The starting design is an antibody Fv that sits across a loop, its flanking helices and nearby strands of an ArsR family transcriptional regulator from Actinomycetes.

Target: MLKAFADPARLRLLSLIQSAPEGEVSVSDLTAPLGLSQPTVSHHLRILTEAGLIERDKRGVWAYYRIVPSAIAAIADLLTPPRKRATKKAR

Starting design: VH: EVQLVESGGSVVQPGRALRLSCAASGITSDIKNSYWVRQAPGKGLEWLGYINTDGGDIYYADSVKGRFTISRDNSKNTLYLQMNSLRIEDTAVYYCAKQLRRRRRRRPLTLVWGQGTTVTVSS VL: QSVLTQPRSVSGSPGQSVTISCTGTSSNIGGGRYVSWYQQHPGKAPKFMIYDDSKRASGVPDRFSGSKSGNTASLIISGLQAEDEADYYCSSYAPIFKLVFGGGTQLTVL

Co-folded model of the target and the binder:
């Protein structure tokens, strides 16, 4: 969980999965939008999978990734700015 | 129940620009992705690009990249296609299509199409 | 030029079954990506028929079914009816969220 927070690329990756037309992505869907190599994308996917945020769906030799439904609330909390200083009125 | 109406199609000369609109009505909060698709006379369907409603990411087909721009105005529930440097081969019926949100894989996918608007590019 | 290959036309008599094929590559259908099917009558917008290779969209009769094997998807129409006369398109996604369509198949009944 903590390593998922440490890299802006992983937050962007989660956003791309959430936005994907079928709600799932392969590595080849992510390299160009992120500007990252396939090994680097695979590394981020492994970190997110080990953190329990995404799951891998194997289709023969192909792998697809989707956000784990139980992780959606945790991801929403992760992406929401802290409100400690925001109190009851607009900042 | 989403309804889509395209407008702005006309007859124009090569090199000109044209802006198409796709107005959505009904329960539009469920729209996930919005697409432009065209169909030349007697030809098949050609995807032109899409915009994700939440993230605003936009993807274009190679055939129109650099000439066409997809945008939207969420306050008007309207999707736009700005077409620049029009060519004779851009002559087609232009459809918008919208994908509704899908909660689970087993839920029916719903893709709603407009009726289309005709663009004719001729000298 | 379509990325997905469909026969230009197929025909059948009322009550028969017809199959429309859709052949792609390892970057789309053969890469484990889902196939959708659309029906288009003359002068009308396409109608969404099949999604996720084999699942019927809402309101589609169960005589329409879909399957996929390797690089090839199939639309099967059993108990053919006159109103099934239309153009049929397959679609699949390709890398970087591209939507690709087949060239279309004209189905003639009788």
């Amino acid at each position: 969980m903590l390593k998922a927070f440490a890299d802006p690329a992983r937050l962007r990756l989660l956003s791309l999965i959430q936005s994907a037309p079928e709600g799932e992505v392969s590595v080849s869907d992510l390299t160009a939008p992120l500007g990252l190599s396939q090994p680097t994308v695979s590394h981020h996917l492994r970190i997110l999978t080990e953190a329990g945020l995404i799951e891998r769906d194997k289709r023969g030799v192909w792998a697809y990734y989707r956000i784990v439904p139980s992780a959606i609330a945790a991801i929403a909390d992760l992406l929401t700015p802290p409100r400690k200083r925001a109190t009851k009125k607009a900042r | 129940e989403v309804q889509l109406v395209e407008s702005g199609g006309s007859v124009v000369q090569p090199g000109r620009a044209l802006r198409l609109s796709c107005a959505a009505s009904g329960i539009t909060s469920d729209i996930k992705n919005s697409y432009w698709v065209r169909q030349a006379p007697g030809k098949g369907l050609e995807w032109l690009g899409y915009i994700n409603t939440d993230g605003g990411d936009i993807y274009y087909a190679d055939s129109v990249k650099g000439r066409f721009t997809i945008s939207r105005d969420n306050s008007k529930n309207t999707l736009y296609l700005q077409m620049n440097s029009l060519r004779i081969e851009d002559t087609a019926v232009y459809y918008c299509a919208k994908q509704l949100r899908r909660r689970r894989r087993r839920r029916p996918l719903t893709l709603v199409w407009g009726q289309g608007t005709t663009v004719t590019v001729s000298s | 030029q379509s990325v997905l290959t469909q026969p230009r036309s197929v025909s059948g008599s009322p009550g028969q079954s017809v199959t429309i094929s859709c052949t792609g590559t390892s970057s789309n259908i053969g890469g484990g990506r889902y196939v959708s099917w659309y029906q288009q009558h003359p002068g009308k917008a396409p109608k969404f028929m099949i999604y996720d290779d084999s699942k019927r969209a809402s309101g589609v009769p169960d005589r329409f079914s879909g399957s996929k094997s390797g690089n090839t998807a199939s639309l099967i129409i059993s108990g053919l009816q006159a109103e099934d006369e239309a153009d049929y398109y397959c679609s699949s996604y390709a890398p970087i969220f591209k939507l690709v369509f087949g060239g279309g198949t004209q189905l003639t009944v009788l």

All structures and binding effects here are computed, and none has been tested experimentally. Numbering is sequential along each chain; antibody residues are marked VH or VL, and unmarked residues are the target's.

Pro21, in the target loop, lies among VH Lys32, VH Tyr50, VH Gln99, VL Tyr93 and VL Phe97. CDR-H2 meets the preceding helix at Ser19, and CDR-L3 covers the following helix around Asp29. In CDR-L1, three consecutive glycines make backbone hydrogen bonds to the strand residues Arg59, Trp62 and Tyr64. Each trial alters the best design so far, called the parent sequence.

## Trial 1: VH 33 and 59

VH asparagine 33 changes to isoleucine and VH tyrosine 59 to phenylalanine. The asparagine grazes Ser19, Ala20 and Pro21, and the tyrosine grazes Leu16 and Pro33. The variant is predicted to bind about as tightly as the parent sequence, which stays. In a shifted pose, VH Phe59 rests against Ser19, but VL loses contacts with Glu22, Ser26 and Ser28, so gains and losses may cancel.

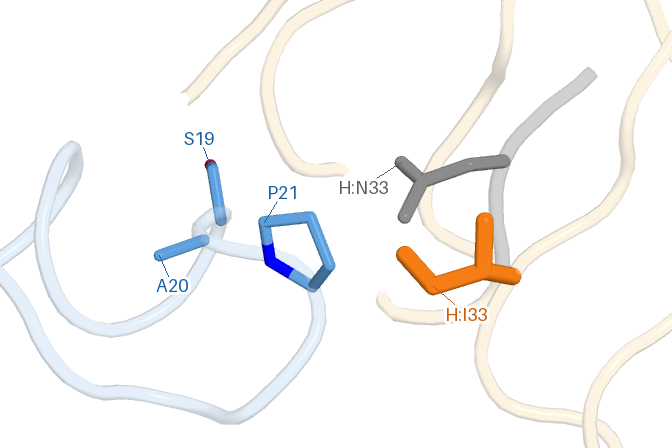
VH asparagine 33 (gray) to isoleucine (orange), with target Ser19, Ala20 and Pro21 in blue. The close-ups each come from a single predicted structure, whose polar contacts are dashed; the description keeps to bonds found in a majority of the models.

## Trial 2: VH 32

VH lysine 32, which hydrogen-bonds to the Gln18 backbone and lies against Pro21, changes to valine. Predicted binding is essentially unchanged, and the lysine stays. Valine makes no lasting contact, but the antibody shifts and other VH residues bond to Ser19 and Pro21, perhaps compensating.

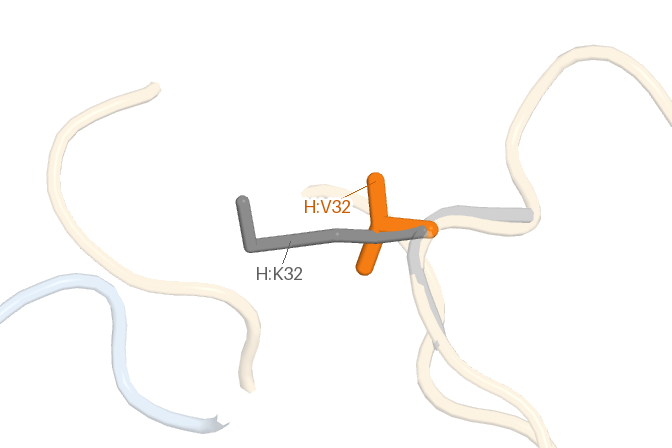
VH lysine 32 to valine, with the parent overlaid on the new pose.

## Trial 3: VH 52

VH asparagine 52 changes to aspartate. The asparagine hydrogen-bonds to both the side chain and backbone of Ser19. This variant is predicted to bind more weakly. Aspartate still touches Ser19 but makes neither bond, probably because it lacks the amide's hydrogen-bond donor.

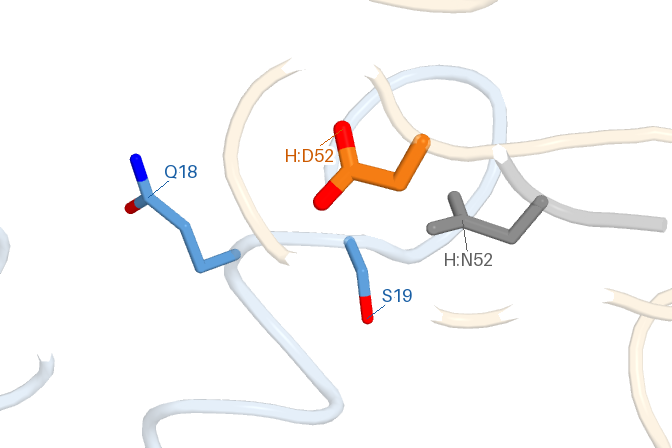
VH asparagine 52 to aspartate, beside Gln18 and Ser19.

## Trial 4: VL 32 and 34

VL glycine 32 and VL tyrosine 34, both in contact with Arg59, each change to glutamate. Much weaker binding is predicted. No reliable pose emerges to explain it, though the added negative charges might be repelled by Glu22 and Glu24.

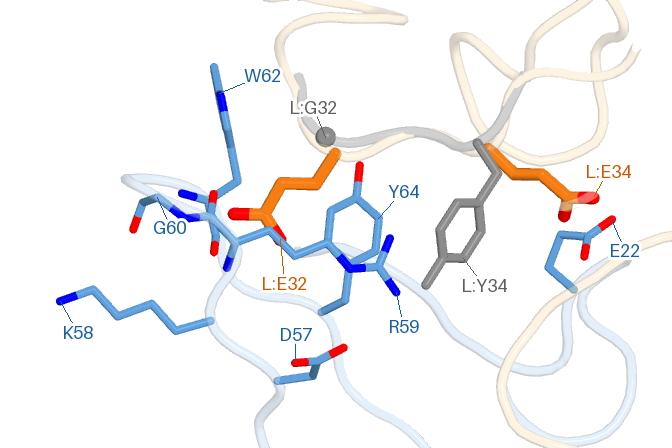
VL glycine 32 and tyrosine 34 to glutamate, placed on the parent's pose near Glu22, Arg59, Trp62 and Tyr64.

## Trial 5: VH 50 and VL 30

VH tyrosine 50, which rests on Pro21, changes to phenylalanine, and VL glycine 30, whose backbone bonds to Trp62, changes to valine. The result is predicted to bind more weakly. The pose moves, leaving VH Phe50 just brushing Ser19 and VL Val30 without a stable partner. Losing both original contacts plausibly hurts, but either change could be responsible.

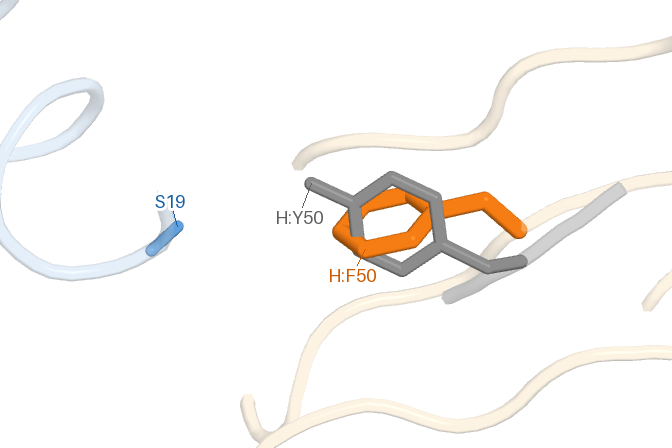
VH tyrosine 50 to phenylalanine near Ser19, with the parent overlaid on the new pose.

## Trial 6: VL 31 and 97

VL glycine 31 changes to valine and VL phenylalanine 97 to lysine. The glycine's backbone bonds to Tyr64, while the ring nestles among Ala20, Pro21, Val25 and Asp29. With both changes, the antibody is predicted to bind much more weakly and cannot be placed reliably. A charge in a largely nonpolar hollow could be costly, as could a branched residue in the glycine run.

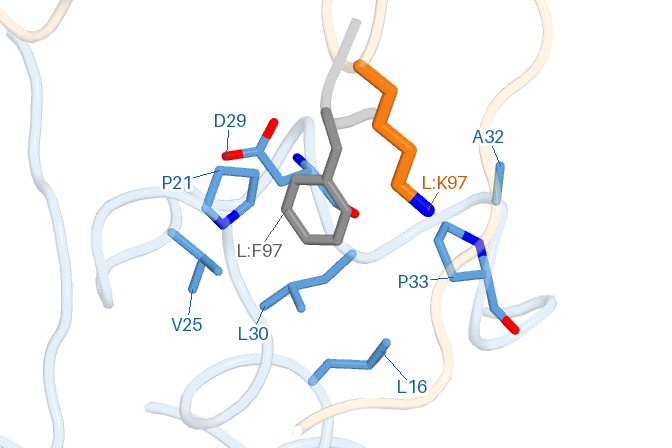
VL phenylalanine 97 to lysine, placed on the parent's pose among Leu16, Pro21, Val25 and Asp29.

## Trial 7: VH 50 and VL 34

VH tyrosine 50, against Pro21, and VL tyrosine 34, against Arg59, each change to tryptophan. The variant is predicted to bind more tightly and becomes the parent sequence. VH Trp50 stays on Pro21, while VL Trp34 keeps Arg59, reaches Glu22 and hydrogen-bonds to Glu24. VH Asp57 also gains a bond to Ser19. The broader rings, each with an NH donor, may suit this acidic loop, although neither change can be credited alone.

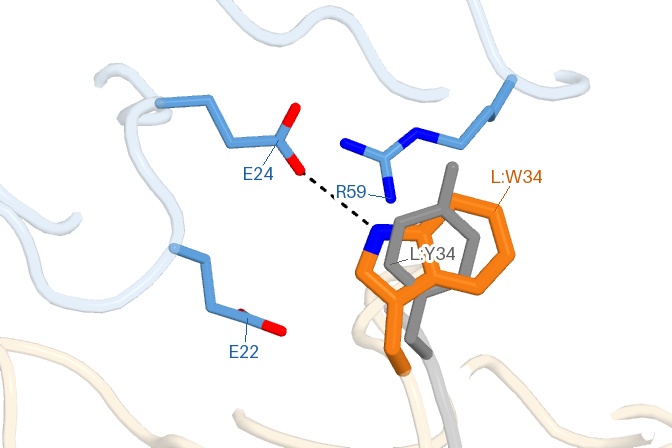
VL tyrosine 34 to tryptophan, with Glu22, Glu24 and Arg59.

## Trial 8: VH 50 and VL 53

VH tryptophan 50, on Pro21, returns to tyrosine, and VL aspartate 53, which has no lasting target contact, changes to asparagine. Binding is predicted to weaken. The tyrosine keeps Pro21 and bonds to the Ser19 backbone, but VH Lys32 loses a bond to the Ala20 backbone. Since VL Asn53 also stays clear of the target, the result suggests, without proving, a preference for tryptophan at VH 50.

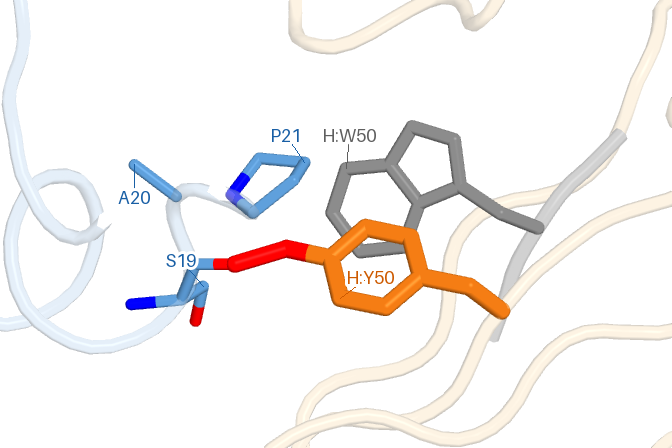
VH tryptophan 50 to tyrosine, with Ser19, Ala20 and Pro21.

## Trial 9: VH 106 and VL 30

VH arginine 106, in CDR-H3 with no regular target partner, changes to tyrosine, and VL glycine 30, now only brushing Trp62, changes to serine. This design is predicted to bind more weakly. The contacts are essentially unchanged and do not explain why.

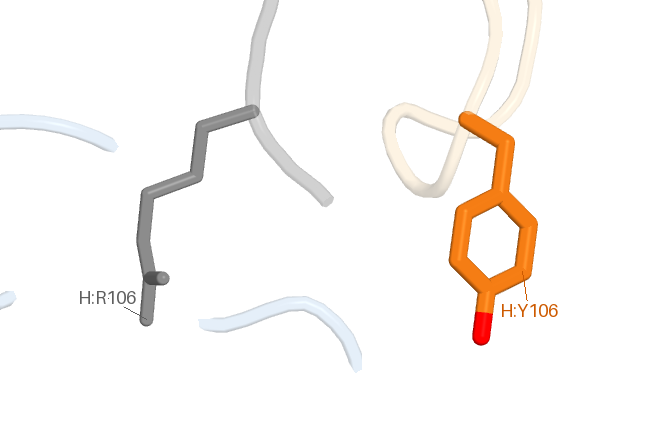
VH arginine 106 to tyrosine, with the parent overlaid on the new pose.

## Trial 10: VH 59

VH tyrosine 59, which only grazes Leu16, changes to phenylalanine, this time alone. Tighter binding is predicted, and the change joins the parent sequence. The ring settles against Leu16 and Pro33, while VL Arg33 gains a salt bridge and VL Trp34 a backbone hydrogen bond to Glu22. Removing the hydroxyl probably suits the nonpolar patch between the helices. In trial 1, the accompanying change or the different parent sequence may have hidden this benefit.

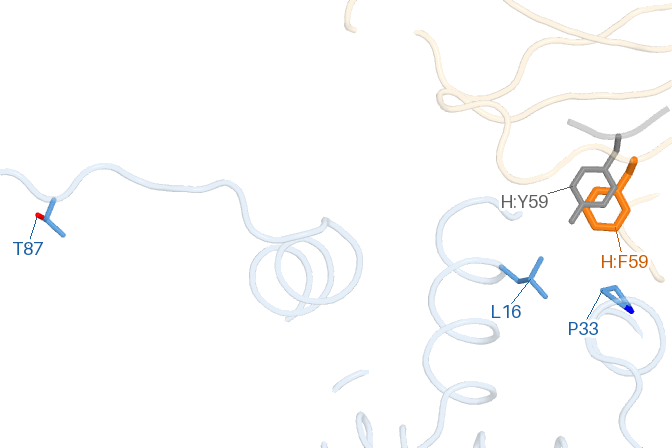
VH tyrosine 59 to phenylalanine, with Leu16, Pro33 and Thr87.

## Trial 11: VL 31

VL glycine 31, bonded through its backbone to Tyr64, changes to leucine. The antibody is predicted to bind more weakly. Leucine merely skims the strands, and although VL Gly32 takes over a bond to Tyr64, VL Arg33 loses its hold on Ser26 and Tyr64. The added bulk seems to disturb how CDR-L1 lies.

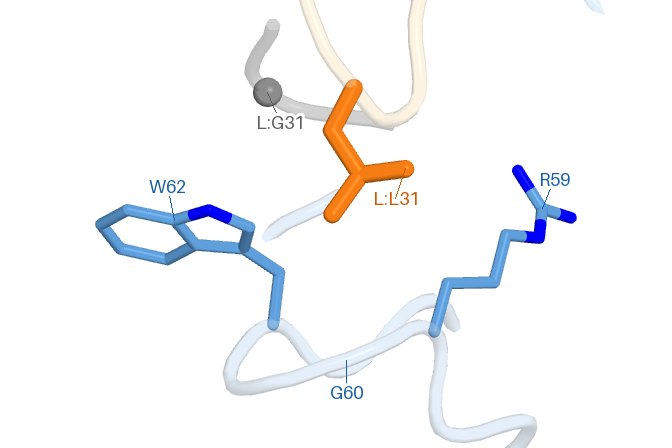
VL glycine 31 to leucine, with Arg59, Gly60 and Trp62.

## Trial 12: VL 34

VL tryptophan 34, which contacts Glu22, Glu24 and Arg59, changes to arginine. The prediction is for much weaker binding. The arginine forms a salt bridge with Glu24 but sits close to Arg59 and Arg66, and the pose shifts, separating VH Phe59 from Leu16. Repulsion and lost ring packing likely outweigh the new charge pair.

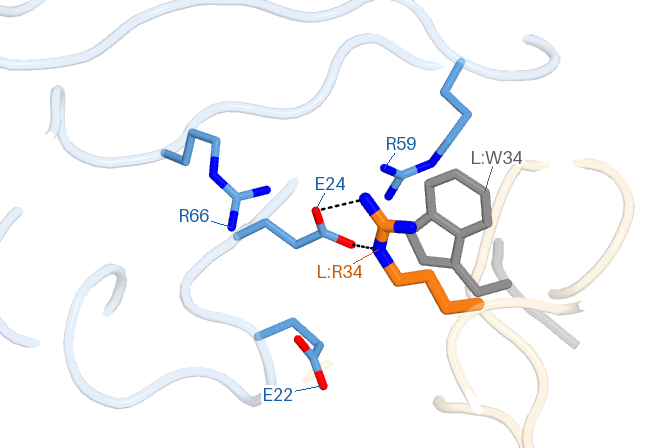
VL tryptophan 34 to arginine, with Glu22, Glu24, Arg59 and Arg66.

## Trial 13: VH 99

VH glutamine 99 changes to phenylalanine. This CDR-H3 glutamine lies against Pro21 and hydrogen-bonds to its backbone. The variant is predicted to bind much more weakly, and its placement is uncertain. A phenyl ring cannot supply that bond and may crowd the loop.

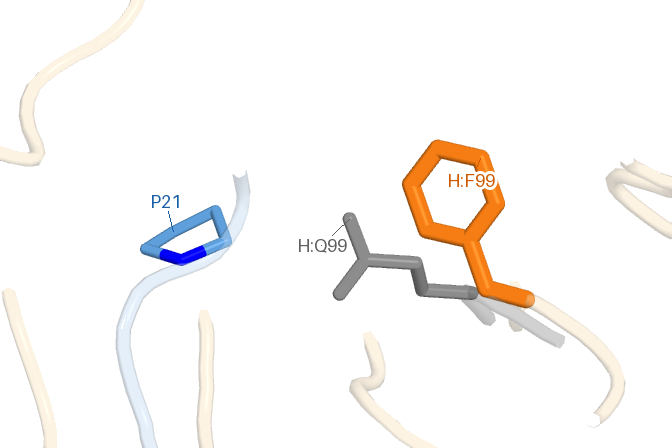
VH glutamine 99 to phenylalanine, placed on the parent's pose beside Pro21.

## Trial 14: VH 35

VH tyrosine 35, in light contact with Pro21, changes to tryptophan. Predicted binding becomes much weaker. The tryptophan finds no stable target contact, and VL Pro95 leaves Ser28. These small differences hardly explain so large an effect; the bigger ring may fit poorly within the antibody.

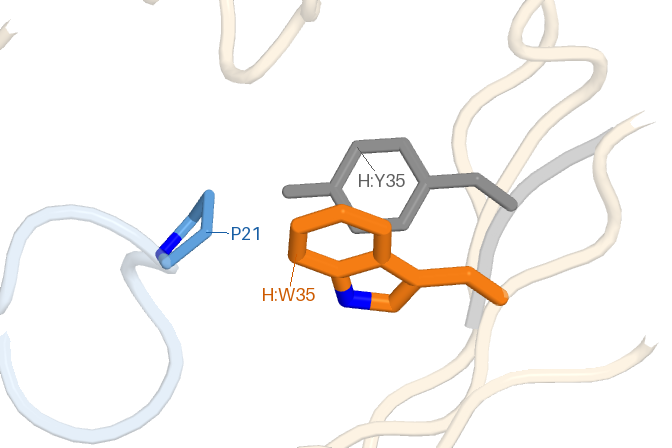
VH tyrosine 35 to tryptophan, near Pro21.

## Trial 15: VH 56 and VL 97

VH glycine 56, which brushes Arg12, changes to aspartate, and VL phenylalanine 97, seated among Leu16, Ala20, Pro21, Val25 and Asp29, changes to tryptophan. The combination is predicted to bind more weakly. The aspartate finds no partner. The tryptophan trades Pro21 for Pro33 and bonds to the Asp29 backbone, while VL Arg33 loses bonds to Glu22, Ser26 and Tyr64. The larger ring may unsettle that network, though its effect is not isolated.

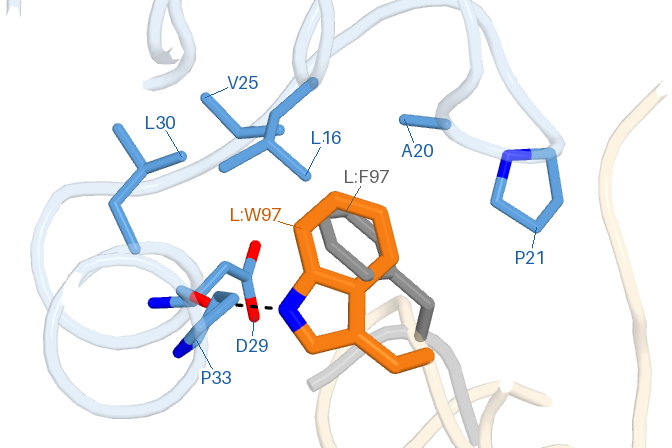
VL phenylalanine 97 to tryptophan, with Leu16, Pro21, Val25, Asp29 and Pro33.

## Trial 16: VH 59

VH phenylalanine 59, resting on Leu16 and Pro33, changes to methionine. This variant is predicted to bind much more weakly. Methionine holds neither residue, and the bonds to Glu22 gained in trial 10 disappear. The patch apparently needs a rigid, flat shape as well as nonpolar character.

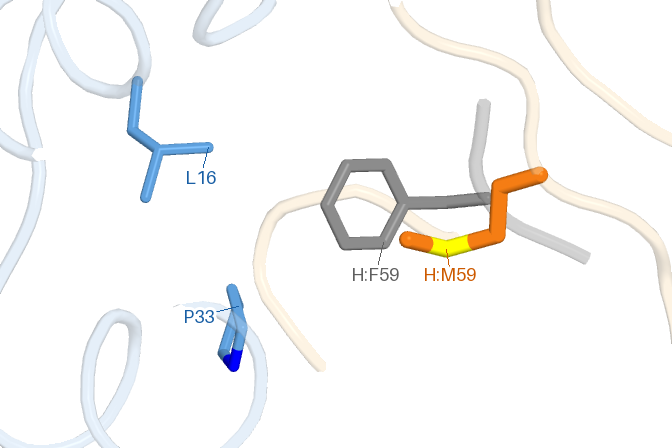
VH phenylalanine 59 to methionine, with Leu16 and Pro33.

## Trial 17: VL 26 and 32

VL serine 26, at the edge of Trp62, changes to glycine, and VL glycine 32, whose backbone bonds to Arg59, changes to serine. Binding is predicted to be much weaker. VL Gly26 has no lasting contact, VL Ser32 only grazes Glu22 and Tyr64, and backbone bonds to Arg59 and Tyr64 are lost. CDR-L1 may need a conformation that favors glycine at VL 32, although both changes could contribute.

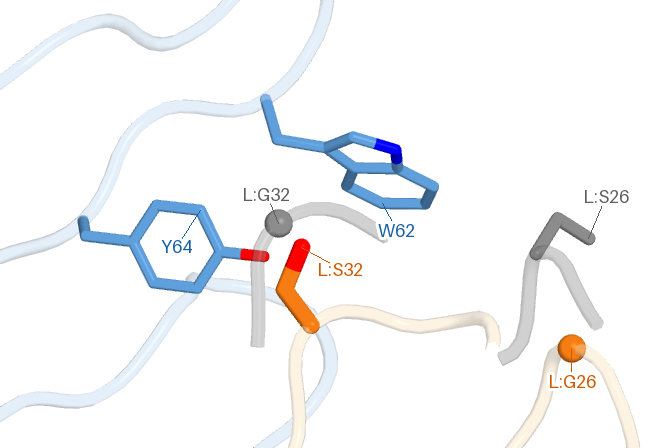
VL glycine 32 to serine and VL serine 26 to glycine, with Trp62 and Tyr64.

## Trial 18: VH 57 and 99

VH aspartate 57, which forms a salt bridge with Arg12 and bonds to Ser19, changes to glutamine, and VH glutamine 99, on Pro21, changes to tryptophan. The design is predicted to bind much more weakly, with no dependable pose. As in trial 13, a ring at VH 99 may not fit, and losing the charge opposite Arg12 could add to the cost.

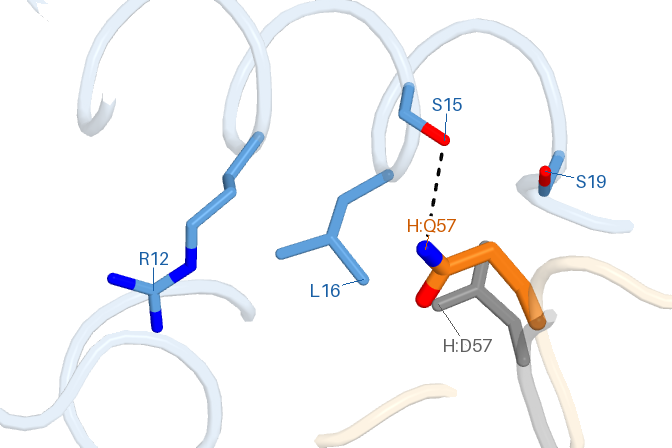
VH aspartate 57 to glutamine, placed on the parent's pose near Arg12, Ser15, Leu16 and Ser19.

## What this target wants

The best design is that of trial 10, carrying VH tyrosine 50 to tryptophan, VH tyrosine 59 to phenylalanine and VL tyrosine 34 to tryptophan. It is predicted to bind much more tightly than the starting design, and its interface is modeled with moderate confidence.

Final design: VH: EVQLVESGGSVVQPGRALRLSCAASGITSDIKNSYWVRQAPGKGLEWLGWINTDGGDIFYADSVKGRFTISRDNSKNTLYLQMNSLRIEDTAVYYCAKQLRRRRRRRPLTLVWGQGTTVTVSS VL: QSVLTQPRSVSGSPGQSVTISCTGTSSNIGGGRWVSWYQQHPGKAPKFMIYDDSKRASGVPDRFSGSKSGNTASLIISGLQAEDEADYYCSSYAPIFKLVFGGGTQLTVL

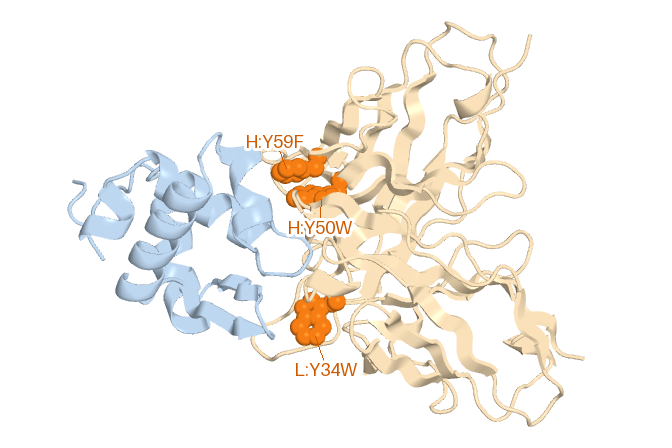
The final complex, with the target pale blue, the antibody pale orange and the changed side chains as orange spheres.

The predictions favor aromatic side chains matched to their sites: tryptophan at VH 50 against Ser19 and Pro21, together with tryptophan at VL 34 across Glu22, Glu24 and Arg59, and phenylalanines at VH 59 and VL 97 on the nonpolar surface around Leu16. They also favor keeping the polar anchors: amides at VH 52 and VH 99 for Ser19 and the Pro21 backbone and, judging mainly from contacts, VH Asp57 opposite Arg12 and VL Arg33 between Glu22 and Asp29.

The modeled results argue against rings at VH 99, a larger ring at VH 35, a flexible chain at VH 59, and charge at VH 52, VL 34 or, less certainly, VL 97. They favor leaving VL 30 to 32 as glycines, whose bare backbone can hydrogen-bond to the target's strands.